The target is a plasmid stabilization protein from Campylobacterota, or possibly one domain of it: MNIEKSKDYERTFKRITKRYILTCENIESTIELFKTDSSNQKLQFKKIQCKHDKNRHSIRIPNTQYRILISIDENVAVLQCICDHDEYSMRNKRC

The starting binder is a nanobody (VHH): QVQLVESGGALVQPGGSLRLSCAASGFTFSLNNMRWYRQAPGKEREWVATIFHIDGIKSYEDSVKGRFTISRDDARNTVYLQMNSLKPEDTAVYYCAKRRSGGSGSGGPLSWGQGTQVTVSS

Here is the predicted structure of the unmutated complex.
């Protein structure tokens, strides 16, 4: 599984870690768990119905209300944002 | 009818460069991720590179990173593969592909082109 990061992901990662909401380790360990065991129930990995991105999915950062939006195509996953509840709803409502 | 037509394959010397093109029709190109695969003689078809339609994010197989560049032109419905520093192990038939839409998920079958032969030899 190749992990790629969008510009939006980098921006949200920087904001969340700079504000001490989540640590780099929390986020990176979630990504590593996804790469090694994507069916792990802590991730709540799910596909999202999205008109303009047929590959949209999300994973939960365990023990938080944050999700990582992901576009997954075969062996490539693009991390699109680290999203709180409001941004998650907004991005998926208009997709 | 989905059509993918690869071109640009040739015989080149090691260290050379080629640019492959794939002309696409029969689907909404701007809403589709595009990808290149290759198949060397006696081997299974293997993934080379993908370009996402969202943000143009690119991903590459490890052996081609830094040498190959995938790109797309949505106005011309065309995906490209710029191949630099070519090696004999890059010898293969190169295919462009897209995931078929309307399936039961992201794991649906691929639509393939006919392929273009790249041969890297002295």
């Amino acid at each position: 599984m190749n992990i790629e990061k969008s510009k939006d992901y980098e921006r949200t990662f920087k904001r969340i870690t700079k504000r001490y909401i989540l640590t780099c380790e929390n986020i990176e360990s979630t990504i590593e768990l996804f790469k090694t065991d994507s069916s792990n129930q802590k991730l709540q990995f799910k596909k999202i119905q999205c008109k303009h991105d047929k590959n949209r999915h999300s994973i939960r950062i365990p023990n938080t209300q944050y999700r990582i939006l992901i576009s997954i195509d075969e062996n490539v996953a693009v991390l699109q944002c680290i999203c709180d509840h409001d941004e998650y709803s907004m991005r998926n409502k208009r997709c | 009818q989905v059509q993918l037509v690869e071109s640009g394959g040739a015989l080149v010397q090691p260290g050379g460069s080629l640019r492959l093109s794939c002309a696409a029709s029969g689907f909404t190109f701007s809403l589709n991720n595009m990808r290149w695969y290759r198949q060397a003689p006696g081997k299974e078809r293997e993934w080379v590179a993908t370009i996402f339609h969202i943000d143009g994010i690119k991903s590459y197989e490890d052996s081609v990173k830094g040498r190959f560049t995938i790109s797309r032109d949505d106005a011309r419905n065309t995906v490209y593969l710029q191949m630099n520093s070519l090696k004999p192990e890059d010898t293969a038939v190169y295919y462009c592909a897209k995931r078929r839409s309307g399936g039961s998920g992201s794991g649906g079958p691929l639509s393939w082109g006919q392929g273009t032969q790249v041969t890297v030899s002295s």

The site spans target strands carrying N2, E4, S71, D73, E74, V76 and V78, along with loop residues including H52 and D53. Binder residues N33, R35 and R99 converge on target D73, and binder Y37 hydrogen-bonds to target E74. CDR2 and framework residue W47 cover the target's V76 and V78. Numbering is sequential along each chain and follows no antibody scheme. All structures and changes in binding here are computed, not measured.

Each trial mutates the reference, meaning the best design so far.

## Trial 1: D55->S

Following D55->S, the complex shows impaired predicted binding. This CDR2 aspartate only grazes target S6, and the serine variant cannot be placed reliably on the target. The mutation removes a negative charge, but so faint a contact does not explain the loss. The starting design remains the reference.

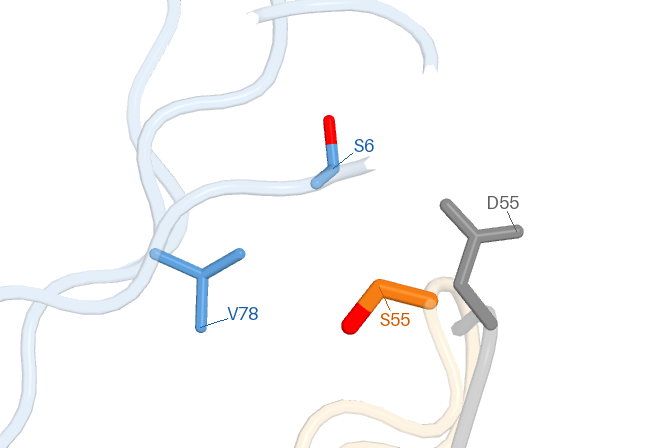
D55->S laid onto the reference pose, with the old side chain in gray, the new one in orange, and target S6 and V78 in blue. The close-ups each come from a single predicted structure, whose polar contacts are dashed; the text goes by what most predictions agree on, which may be fewer bonds.

## Trial 2: F52->Q

Consider F52->Q: relative to the reference, predicted affinity is lowered. In CDR2, F52 rests against target S71, D73, V76 and V78, while the variant has no dependable pose. A flexible, polar glutamine is probably a poor substitute for a flat hydrophobic ring over the valines. F52 stays.

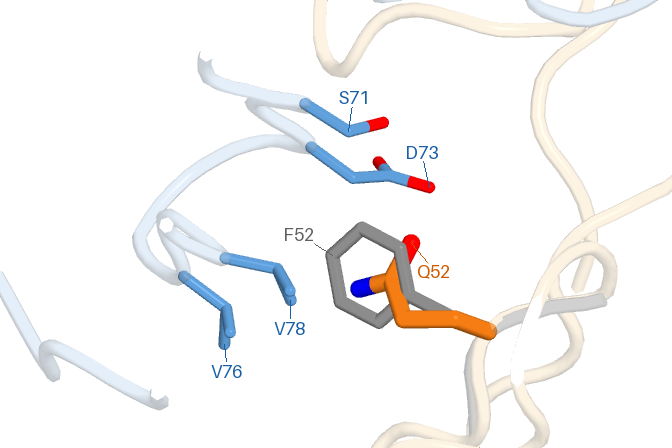
F52->Q laid onto the reference pose, with target S71, D73, V76 and V78.

## Trial 3: K58->V

Against the reference, K58->V ranks better in predicted binding. Lysine and valine alike make only marginal contact with target E4 from this CDR2 position, and binder L31 loses its packing against target H52, so the contacts do not account for the gain. One possibility is that valine, which favors extended backbones, steadies the neighboring binder residues I57 and S59. K58->V is carried forward.

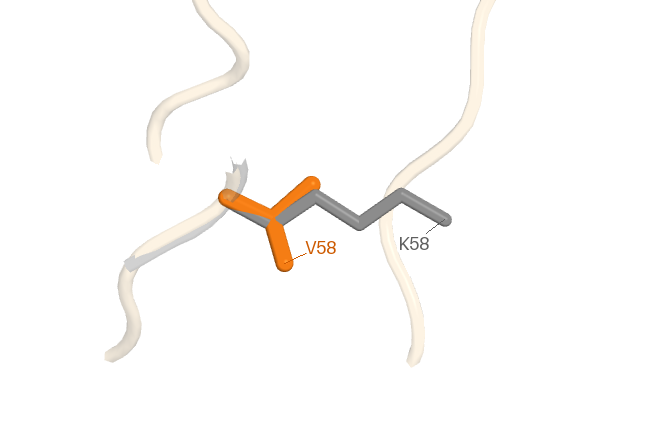
K58->V, with no target residue close enough to be drawn.

## Trial 4: I54->D + G105->K

With I54->D + G105->K, predicted affinity is compromised. CDR2 residue I54 packs against target D53, whereas the aspartate holds no steady contact. In CDR3, G105 skims target K47, K54 and N55, and the lysine skims only K47. Binder F52 also loses target S71, and binder H53 loses its hydrogen bond to the target H52 backbone.

Each mutation puts a charge near a like charge on the target, so repulsion is plausible, though neither is tested alone. Both are dropped.

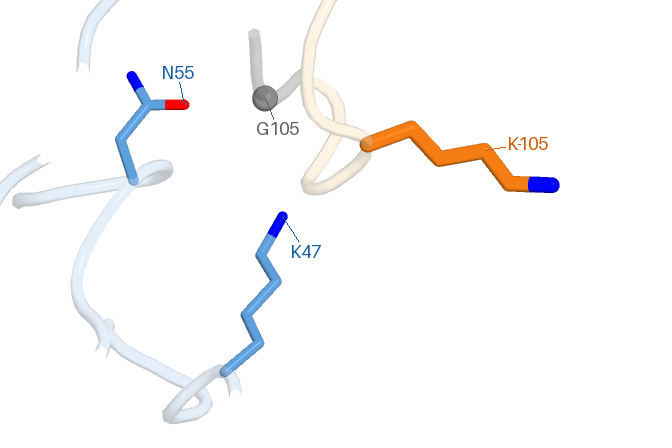
G105->K, with target K47 and N55.

## Trial 5: S59->H + G105->Q

Under S59->H + G105->Q, modelled affinity moves sharply downward. CDR2 residue S59 hydrogen-bonds to target N2 and E4 and packs against E4 and V76, while binder G105 is peripheral. The variant's placement is uncertain. Histidine may be too bulky for the serine's niche, but this pair cannot separate the two effects. Neither is kept.

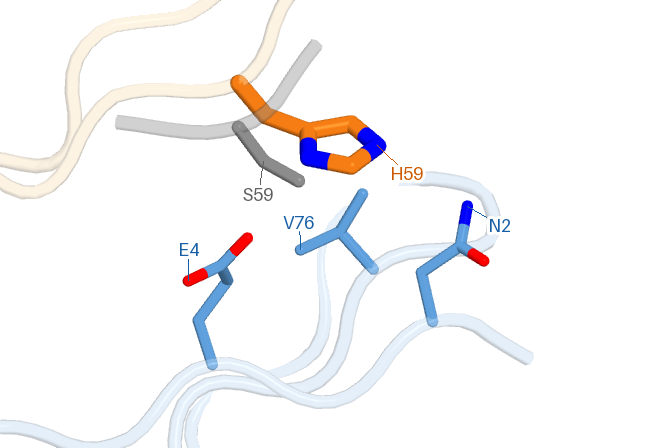
S59->H, with target N2, E4 and V76.

## Trial 6: S59->A

For the S59->A variant, predicted affinity falls far below that of the reference, and no trustworthy pose emerges. Alanine is small enough to fit but lacks the hydroxyl that serine offers to target N2 and E4. This suggests that the hydrogen bonding matters and small size alone is insufficient. S59 stays.

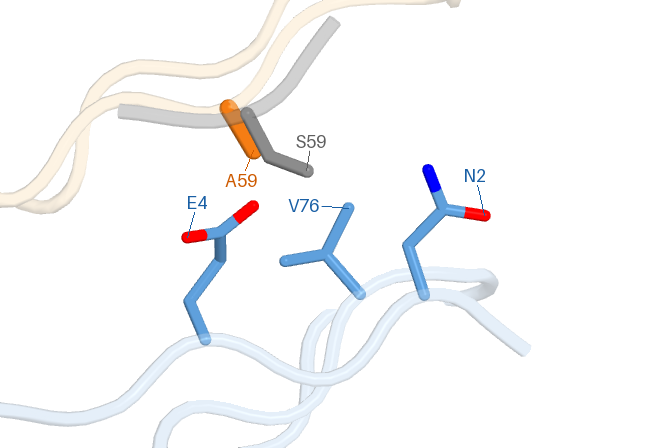
S59->A, with target N2, E4 and V76.

## Trial 7: R35->H

Following R35->H, the complex shows severely impaired predicted binding. CDR1 residue R35 forms a salt bridge with target D73. The variant's contacts cannot be read with confidence, but histidine is shorter and mostly neutral, so it probably supplies neither the reach nor the charge for that bridge. The reference is unchanged.

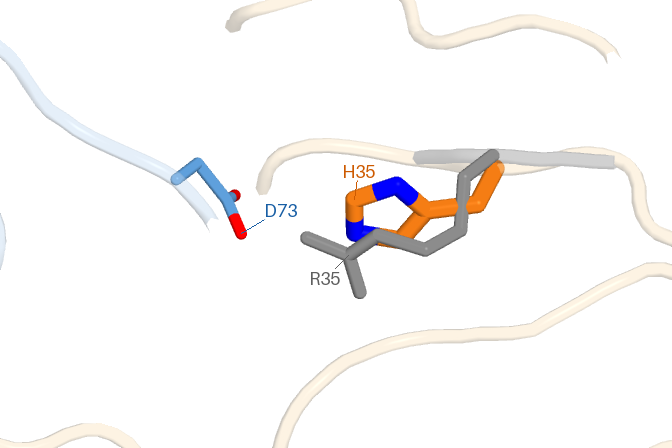
R35->H laid onto the reference pose, with target D73.

## Trial 8: R35->Q

Consider R35->Q: relative to the reference, expected affinity is greatly lowered, again without a reliable pose. Glutamine can donate hydrogen bonds but cannot form a salt bridge with target D73. Together with the histidine result, this points to a need for a long, positive side chain beside the acidic target pair D73 and E74. R35 stays.

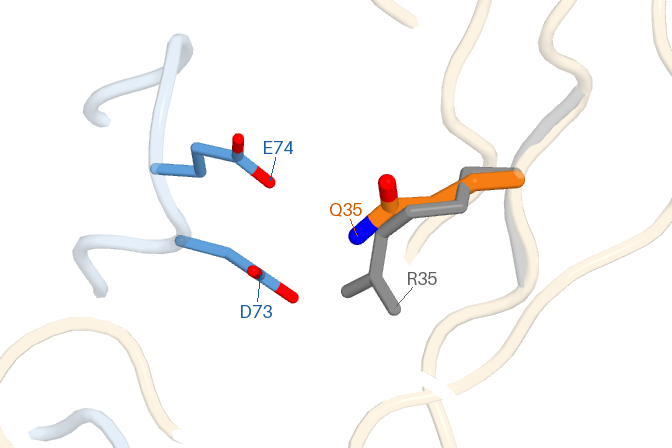
R35->Q laid onto the reference pose, with target D73 and E74.

## Trial 9: F52->W

Against the reference, F52->W ranks far worse in predicted binding. Tryptophan is aromatic too, yet the variant finds no convincing position on the target. Its larger ring system may not fit where phenylalanine meets target S71, D73, V76 and V78. Aromatic character alone seems insufficient, and the mutation is dropped.

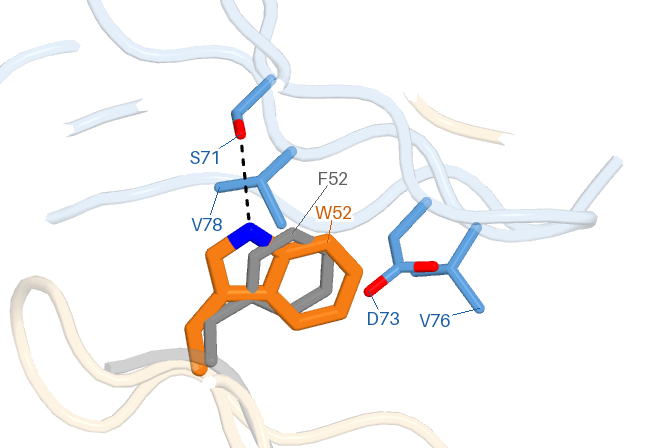
F52->W, with target S71, D73, V76 and V78.

## Trial 10: F52->M + S104->D

With F52->M + S104->D, predicted affinity is badly compromised, and the binding geometry is unresolved. Methionine is hydrophobic but lacks the flat face that F52 presents to target V76 and V78. In CDR3, S104 only brushes target K47. Losing the phenyl ring would fit the other results at binder position 52, although the aspartate may contribute. Neither mutation is kept.

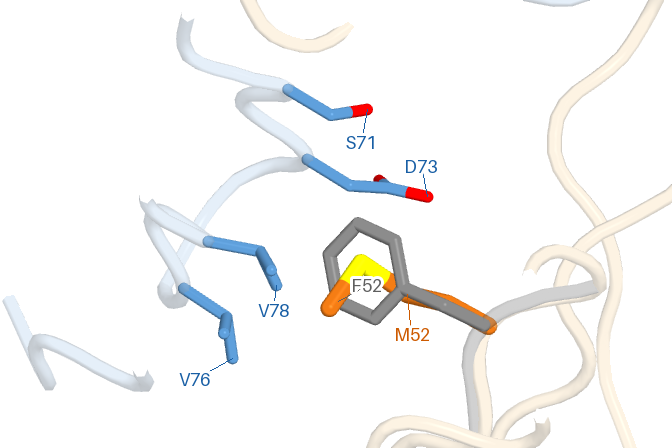
F52->M laid onto the reference pose, with target S71, D73, V76 and V78.

## Trial 11: H53->S

Under H53->S, computed affinity moves downward. CDR2 residue H53 hydrogen-bonds to the backbone of target H52, tying the binder to the loop portion of the site. The variant cannot be placed with confidence, but serine is probably too short to span the same gap. The binder keeps H53.

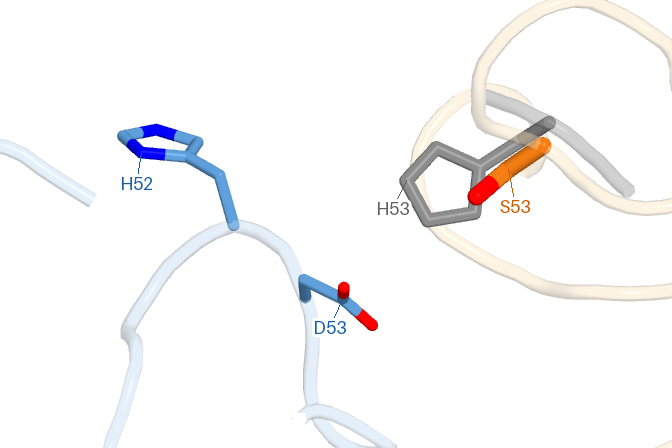
Binder H53->S, with target H52 and D53.

## Trial 12: S59->A + G105->S

For the S59->A + G105->S variant, predicted affinity falls steeply relative to the reference, and the pose is uncertain. The hydroxyl that engages target N2 and E4 is again missing. Since S59->A alone produces a large loss, it is enough to explain this one, and serine at the lightly contacting binder position 105 brings no evident rescue. Both are dropped.

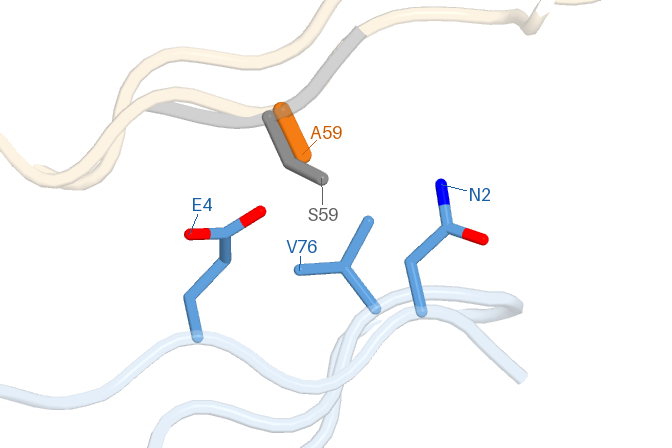
S59->A in the double mutant, with target N2, E4 and V76.

## Trial 13: N33->D

Following N33->D, the complex shows heavily impaired predicted binding. CDR1 residue N33 hydrogen-bonds to target D73, and the variant gives no dependable pose. Aspartate has nearly the same shape as asparagine but replaces a hydrogen-bond donor with a negative charge, likely turning attraction into repulsion. N33 stays.

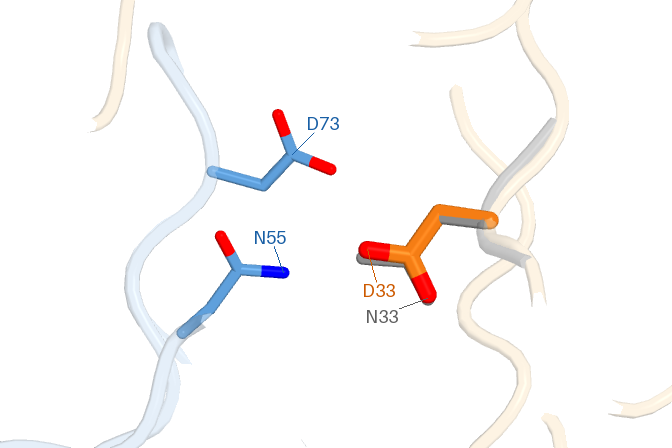
N33->D laid onto the reference pose, with target N55 and D73.

## Trial 14: T50->F + I57->V

Consider T50->F + I57->V: relative to the reference, predicted affinity is greatly raised. Both positions lie in CDR2. T50 hardly reaches target V76, whereas F50 packs against D73 and V76. V57 retains the isoleucine's contacts with target E4 and V78 and adds S6. Meanwhile, binder F52 gives up target D73 and V76, and binder L31 regains target H52.

The two phenylalanines appear to share out the strand surface, perhaps burying it more fully, while the smaller valine may settle more easily alongside. Neither mutation is isolated, so the gain belongs to the pair. Both join K58->V in the reference.

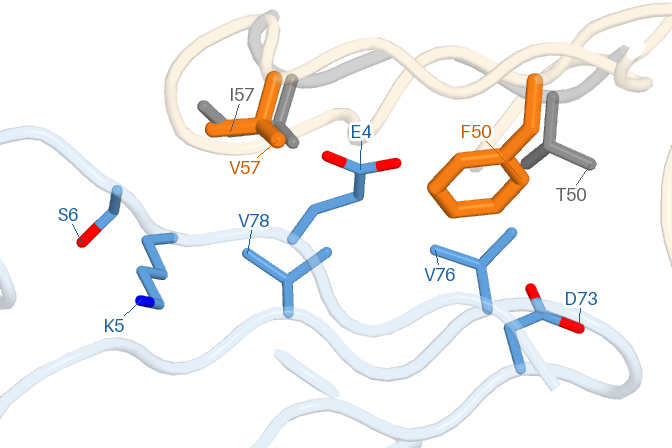
T50->F + I57->V, with target E4, K5, S6, D73, V76 and V78.

## Trial 15: G102->P + G107->N

Against the reference, G102->P + G107->N ranks better in predicted binding. Neither CDR3 glycine has a lasting contact with the target. P102 now leans on target K54, while N107 still has no consistent partner there. The new packing may help, and replacing glycines may also reduce the cost of ordering a flexible loop. Their separate contributions are unknown, and both are carried forward.

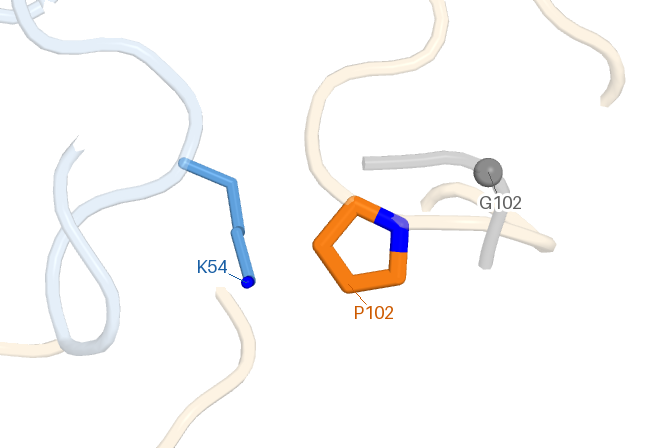
G102->P with target K54, the previous binder laid onto the new pose.

## Trial 16: S106->P

With S106->P, predicted affinity is improved. CDR3 residue S106 packs against target E74 and hydrogen-bonds to its backbone. Proline gives up the bond but keeps the packing, and binder R35, W47 and F50 also come to rest against E74. A stiffer loop and a closer fit around this glutamate plausibly outweigh the lost bond. The mutation is kept.

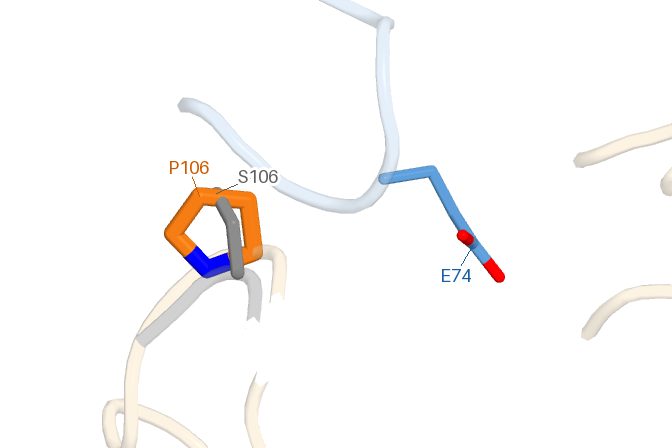
S106->P, with target E74.

## The best design

The best design overall is the trial 16 variant: QVQLVESGGALVQPGGSLRLSCAASGFTFSLNNMRWYRQAPGKEREWVAFIFHIDGVVSYEDSVKGRFTISRDDARNTVYLQMNSLKPEDTAVYYCAKRRSPGSGPNGPLSWGQGTQVTVSS

It carries T50->F + I57->V + K58->V + G102->P + S106->P + G107->N. Its predicted binding is far better than that of the starting design, and its interface is modelled with confidence. Binder R35 and R99 each form salt bridges with target D73 and E74, and binder F52 lies against target D53, S71, V78 and Q80. The backbone of binder G103 hydrogen-bonds to target K47 and N55.

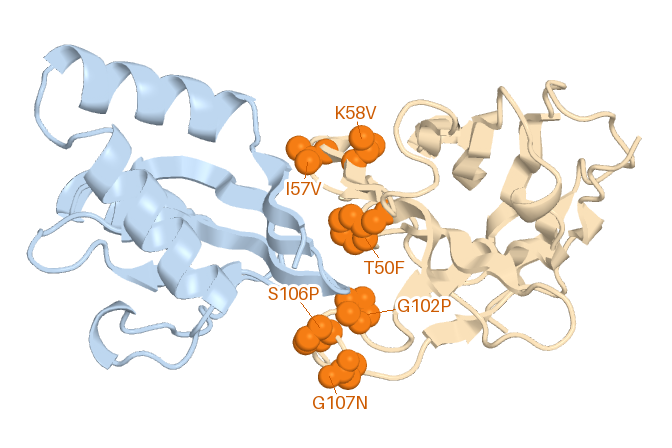
The whole final complex, with the target in pale blue, the binder in pale orange, and side chains that differ from the start as orange spheres.

## What this target wants from a binder

The predictions favor positive charges and hydrogen-bond donors around target D73 and E74, particularly arginine at binder position 35 and asparagine at 33. Binder Y37 and R99 belong to the same network, though neither is varied here.

Over target V76 and V78, they favor well-fitted hydrophobic side chains: phenylalanine at binder position 52, and F50 together with V57. Around this patch, the preferred polar anchors are a small hydroxyl-bearing serine at binder position 59, for target N2 and E4, and histidine at binder position 53, for the target H52 backbone.

Residues that restrict the binder's backbone also appear helpful, namely V58 in CDR2 and, in CDR3, P106 and the pairing of P102 with N107.

The predictions argue against removing the charge of binder R35 or the hydroxyl of S59, shortening H53, or replacing F52 with a larger or more flexible side chain. D55->S is also disfavored, for no clear structural reason. Acidic side chains are best avoided opposite target D73, and possibly opposite target D53 as well.